Scientist: The target is a bacterial Knr4/Smi1-like domain-containing protein, and the binder is a 65-residue minibinder.

Target sequence: MSVNIEKIIQLQKRLNVIFPQLYFDFLCEIEDGDVFEVEGSGICIYSCSDLEERNQTYQINEFEPNYFLIGQDGDLGYFVKTDSPDDNSIFSNDLGALGSLEMKKEANDIFDFAKGILLIDR

Starting binder: MIYYAAYRFIIRLALAEYPNPEVRIVEARPIEGSPRWYWIEVEVYDGGRLVEEYSLREYVRRRRR

Backbone model:
């Protein structure tokens, strides 16, 4: 079942965040109430219904206030920036080391990320 | 054996607060209708004294071959 766009807007207002546009578009396209699994990997991308609780669980507002948790692969979390709406990049970090390690850029946007089109680590 | 990513995160929180924490998952049950999600209850002890409790859900990574 596709997500109601109003639900995403209300989430942004409630959390006082602005999602990158491509991430917002992605949330509109996936099924709400289940995870989107990246084919051939252990990576999951949360749907709108899970976002608030997932960010509360890992205390993202405390440890990474300029980022928003959007998915995970075990202990590895995936993020968008919330202070830069024109930056559609996807980042990763160890959920157990938030605030202590720098974010790693993984993809230019959520659509590339969902297809497994990742940046080469340099 | 089921791995819960939040368990390691809670260990990290406890190590920042307490000198000798012990973190125990005291209950774990699958969430009906959500096959990869579990409710877990976690207790943190320091010197044998209960100091923290967590009730949360966690996504369980797909098992590799």
């Amino acid at each position: 079942m596709s997500v109601n766009i109003e639900k995403i807007i209300q989430l942004q207002k409630r959390l006082n965040v602005i999602f990158p546009q491509l991430y917002f578009d992605f949330l509109c396209e996936i099924e709400d109430g289940d995870v989107f699994e990246v084919e051939g990997s252990g990576i999951c991308i949360y749907s709108c219904s899970d976002l608030e609780e997932r960010n509360q669980t890992y205390q993202i507002n405390e440890f990474e206030p300029n980022y928003f948790l959007i998915g995970q692969d075990g202990d590895l979390g995936y993020f968008v920036k919330t202070d830069s709406p024109d930056d559609n990049s996807i980042f990763s970090n160890d959920l157990g080391a938030l605030g202590s390690l720098e974010m790693k850029k993984e993809a230019n946007d959520i659509f590339d990320f969902a297809k497994g089109i990742l940046l080469i680590d340099r | 054996m089921i791995y819960y990513a939040a368990y390691r995160f809670i260990i990290r929180l406890a190590l920042a607060e307490y000198p000798n924490p012990e973190v125990r998952i005291v209950e774990a049950r699958p969430i009906e209708g959500s096959p990869r999600w579990y409710w877990i209850e976690v207790e943190v002890y320091d010197g044998g004294r209960l100091v923290e409790e967590y009730s949360l859900r966690e996504y369980v990574r797909r098992r590799r071959r």

What is the site like?

Colleague: It mixes acidic target residues, including E37, D50, E53, D73 and D75, with the basic R54 and nonpolar surfaces around V35, C44, Y58 and F63. All structures and binding outcomes here are computed, not measured.

Scientist: Binder R61 forms a salt bridge with target D73, and binder R62 with target E37. Would R61E with R62W be predicted to mature affinity?

Colleague: No, predicted affinity erodes, and the mutant has no reliable placement. Both positive charges go, and glutamate probably repels the acidic surface.

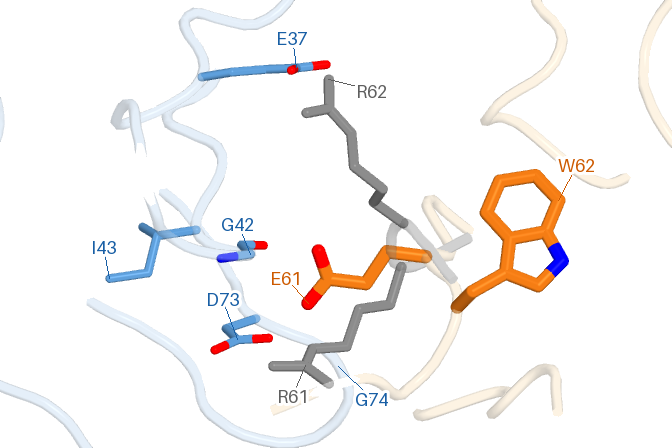
R61E and R62W near target E37 and D73, with old side chains gray, new ones orange and target residues blue. Only one of the repeated predictions is pictured each time, with dashes for its possible hydrogen bonds; the description keeps to bonds found in a majority of the models.

Scientist: Binder L56 grazes target T57. True or false: with L56Y, and R61E replacing the bridge to target D73, predicted binding falls below the running best.

Colleague: True, far below, again without a dependable pose. The shared R61E is the natural suspect, though it never appears alone.

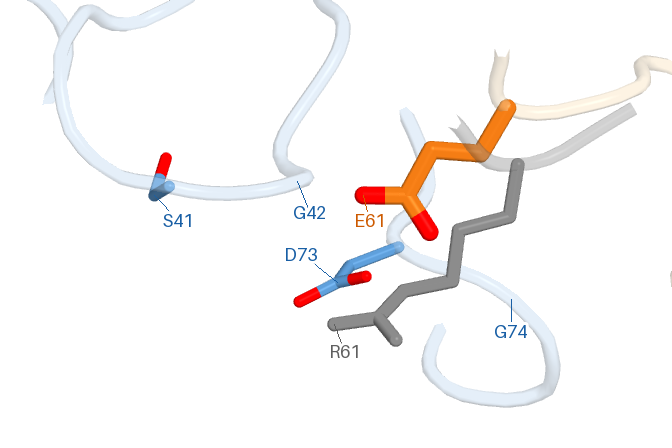
R61E near target G42, D73 and G74.

Scientist: Binder R12 rests against target A97, while binder R62 pairs with target E37. Might R12M with R62H make a weaker binder?

Colleague: Not weaker, about equivalent in the prediction. Methionine lies against target F63, G96 and A97, while histidine loses the bridge. Either that bridge matters little or the new packing offsets it.

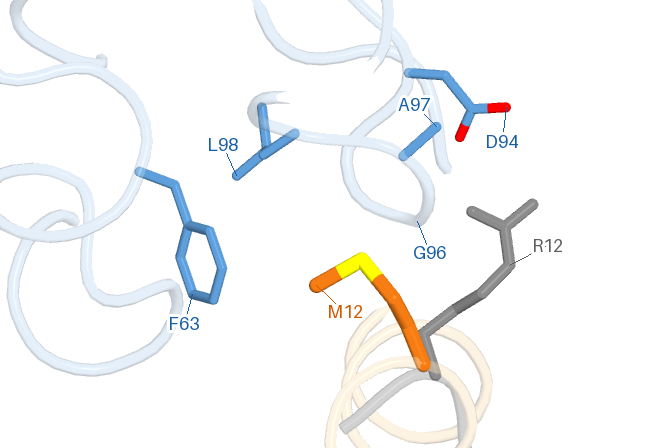
R12M near target F63, G96 and A97.

Scientist: Binder E58 bridges to target R54 and hydrogen-bonds to target Y58 and Q72. Binder Y59 contacts target V35, C44 and Q72 and hydrogen-bonds to E37. Hypothetically, would E58F with Y59M be worse or better?

Colleague: Far worse, by prediction, with no trustworthy pose. Phenylalanine cannot supply glutamate's polar bonds, a plausible cause, though the tyrosine goes too.

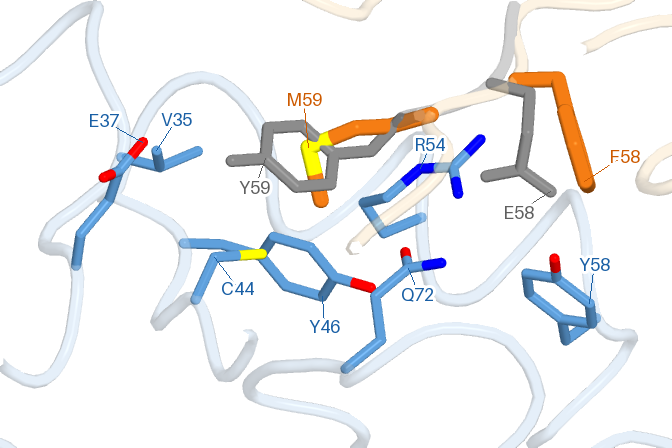
E58F and Y59M laid onto the earlier pose, near target V35, C44, R54, Y58 and Q72.

Scientist: Binder S34 has no lasting contact, and binder Y59 lies on the target's V35 and C44 patch. Would S34R with Y59L count as affinity-maturing?

Colleague: Yes, predicted affinity matures, making this the running best. Binder R34 bridges to target D50 and bonds to the target's G33 backbone, and binder W37 gains contact with D50. Leucine keeps the packing but loses the bond to target E37, so the added charge pair seems the likelier benefit.

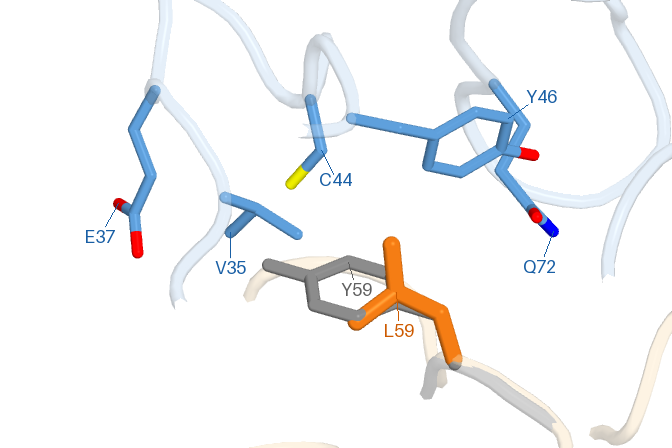
Y59L near target V35, E37, C44 and Q72.

Scientist: Binder F9 nestles against target Y58, Q59 and F63, and binder R57 bridges to target D50 and E53. True or false: F9A with R57Q binds less well than the running best.

Colleague: True, predicted binding is far poorer. Alanine only brushes the target, and glutamine keeps just the backbone bond to target R54. Losing aromatic packing and charge pairing could both hurt.

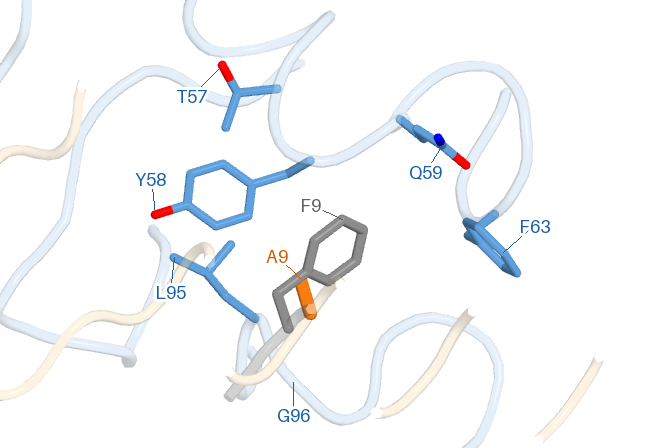
F9A near target Y58, Q59 and F63.

Scientist: Binder E58 ties together target R54, Y58 and Q72, while binder L59 covers target V35, C44 and Q72. I wonder whether E58D with L59R weakens binding.

Colleague: Yes, greatly, in the model. Aspartate scarcely reaches target R54 and Y58, suggesting that length matters as well as charge. Arginine gains a bridge to target E37 but leaves Q72.

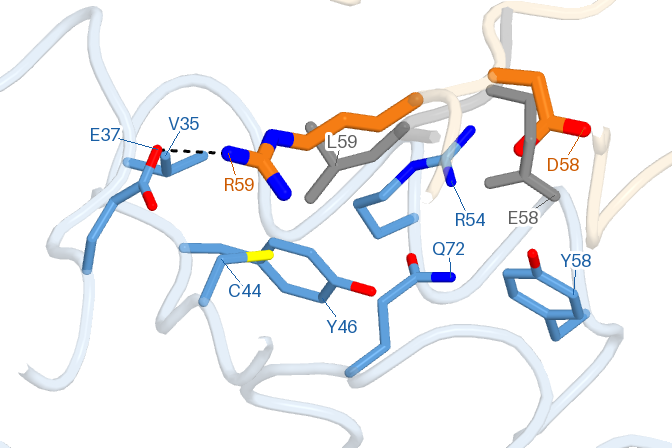
E58D and L59R near target V35, E37, R54, Y58 and Q72.

Scientist: Binder R12 now touches target F63, A97 and L98, bonding to the L98 backbone, while binder A16 makes no regular contact. Would R12S with A16R be worse or better?

Colleague: Better, as predicted, and it becomes the running best. Serine just skims target G96, while binder R16 takes over the F63 contact and L98 bond. Arginine may reach that surface more comfortably from one helical turn along.

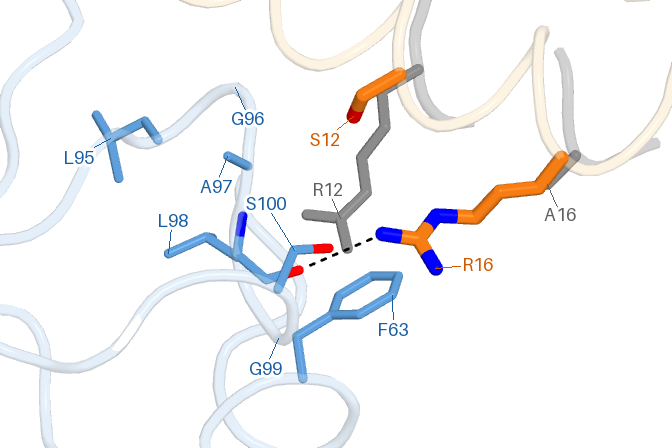
R12S and A16R near target F63, G96 and L98.

Scientist: Binder L13 leans on target F63, and binder R62 pairs with target E37. Would L13V with R62D mature affinity?

Colleague: No, predicted affinity stays about flat. Valine still meets target F63, and aspartate makes no persistent contact. As with R62H, losing this bridge appears tolerable.

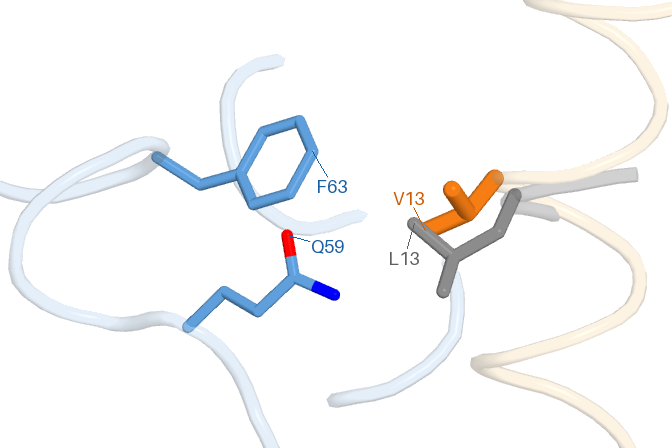
L13V near target Q59 and F63.

Scientist: Binder R34 pairs with target D50, whereas binder R64 has no stable partner. True or false: R34E with R64E falls short of the running best.

Colleague: True, it is predicted to bind far less well. Neither glutamate engages the target, and binder W37 loses target D50. Besides the broken bridge, the added negative charge probably suits this acidic site poorly.

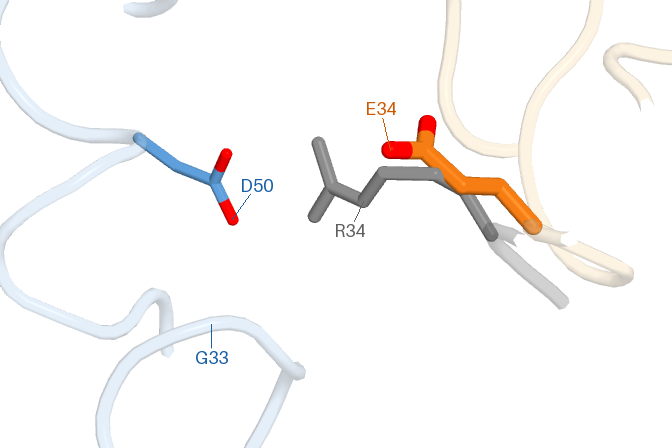
R34E near target G33 and D50.

Scientist: Binder L56 lightly touches target T57, and binder L59 sits against target V35, C44 and Q72. Could you tell me whether L56D with L59F gives a weaker binder?

Colleague: Yes, a much weaker one is predicted. Phenylalanine retains leucine's contacts. Aspartate hydrogen-bonds to target T57 but sits near the like-charged E53, and binder E58 and R8 lose their bridges to target R54 and D94. Repulsion may be unsettling the interface.

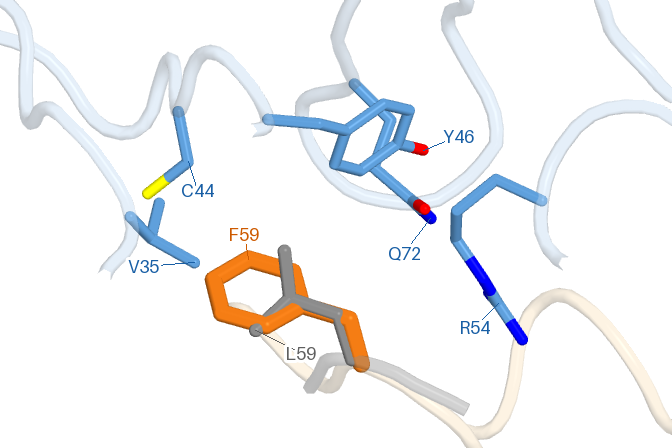
L59F near target V35, C44 and Q72.

Scientist: Binder F9 contacts target Y58, Q59, F63 and L98, and binder L13 adjoins F63. Hypothetically, is F9H with L13M worse or better?

Colleague: Worse, according to the prediction. Histidine hydrogen-bonds to target Q59 and the Y58 backbone but loses L98, while methionine touches Q59 and F63. The new polar bonds perhaps cannot replace phenylalanine's hydrophobic burial.

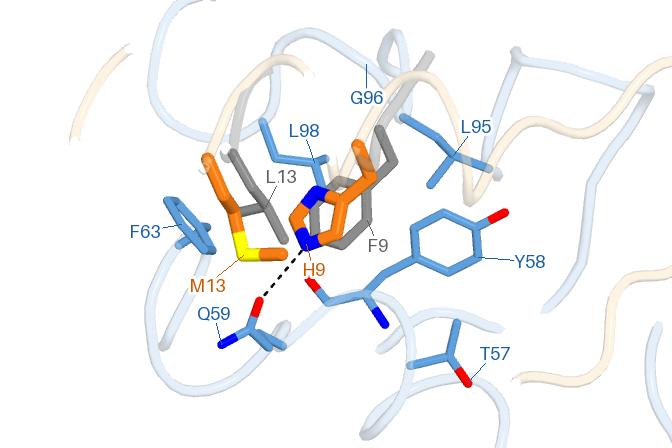
F9H and L13M near target Y58, Q59, F63 and L98.

Scientist: Binder I10 has no consistent contact, and binder L59 meets target V35, C44 and Q72. Would I10V with L59P be a maturing change?

Colleague: No, predicted affinity erodes sharply. Valine stays off the target, proline keeps only target Q72, and binder Y3 loses target D75. Proline lacks a backbone NH and likely distorts the binder's strand.

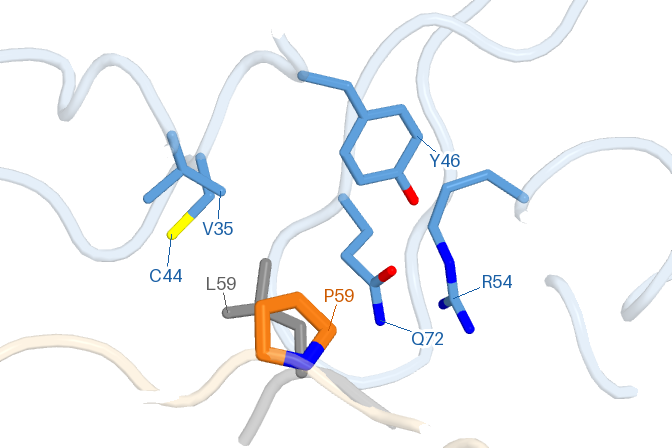
L59P near target V35, C44 and Q72.

Scientist: Binder S12 skims target G96, and binder E58 bonds to target R54, Y58 and Q72. True or false: S12Q with E58L no longer matches the running best.

Colleague: True, predicted binding is far worse, and the pose is uncertain. Every mutant replacing binder E58 fares badly, which points to its polar network, although each carries another substitution.

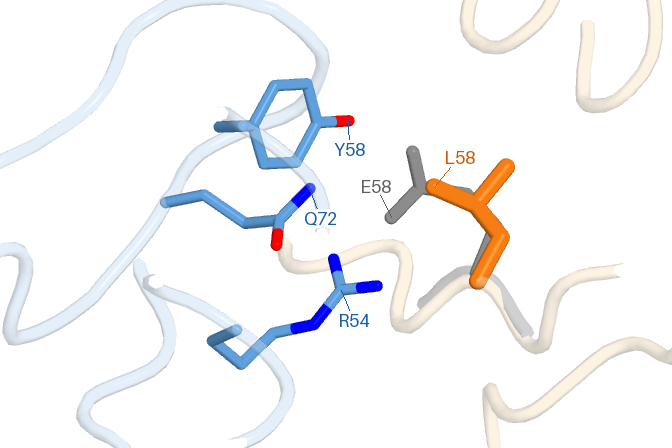
E58L laid onto the earlier pose, near target R54, Y58 and Q72.

Scientist: Binder R57 bridges to target E53, and binder R61 to target D73. Might R57N with R61K weaken binding?

Colleague: Yes, the prediction is a weaker binder. Lysine preserves the D73 bridge. Asparagine keeps the backbone bond to target R54 but cannot form a salt bridge with E53, and binder E58 and R8 also lose bridges. The missing charge at 57 is a plausible cause.

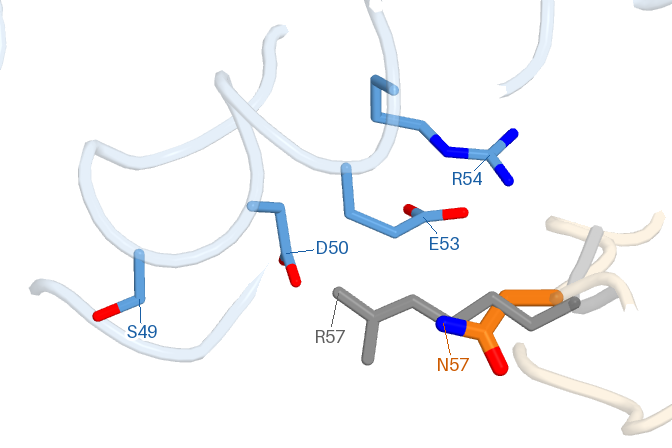
R57N near target D50, E53 and R54.

Scientist: Binder P35 does not hold onto the target, and binder L59 rests on target V35, C44 and Q72. Would P35K with L59Y be worse or better?

Colleague: Better in the prediction, so both carry forward. Tyrosine keeps that packing and restores the hydrogen bond to target E37, while binder W37 and R61 gain target V35 and G42, respectively. Lysine finds no fixed partner, but may help through charge or loop flexibility, so the credit cannot be divided.

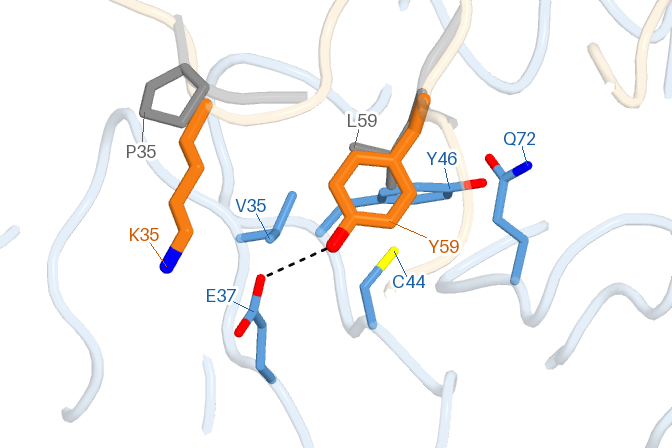
L59Y and P35K, with target V35, E37, C44 and Q72 drawn.

Scientist: Which design is best overall?

Colleague: That last mutant, predicted to bind far better than the start, with a confidently modelled interface. It carries R12S, A16R, S34R and P35K, with tyrosine back at 59.

Final binder: MIYYAAYRFIISLALREYPNPEVRIVEARPIEGRKRWYWIEVEVYDGGRLVEEYSLREYVRRRRR

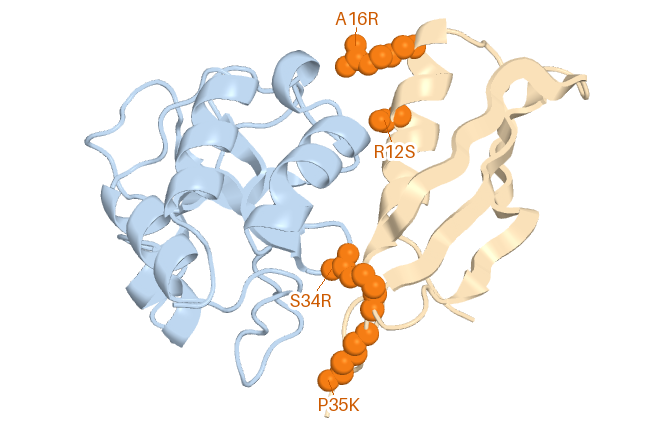
The final complex, target pale blue and binder pale orange, with side chains that differ from the start as orange spheres.

Scientist: What does this target want from a binder?

Colleague: Since substitutions come in pairs, single-position lessons are inferences. The predictions favor positive side chains facing the target's acids: binder R34 at D50, R57 at D50 and E53, and R61 at D73. Binder position 58 is the exception, needing glutamate's charge and reach for target R54, Y58 and Q72.

They also favor phenylalanine at binder position 9 against target Y58 and F63, with arginine at 16 and serine at 12 nearby. At binder position 59, leucine or tyrosine covers target V35 and C44, with tyrosine also reaching E37. Binder Y3, R8 and W37 contribute contacts but are never varied, while positions 13 and 62 look more forgiving.

The predictions argue against acids at binder positions 34, 56 and 61, neutral amides at 57, shorter or nonpolar residues at 58, small or polar ones at 9, and proline in the strand at 59.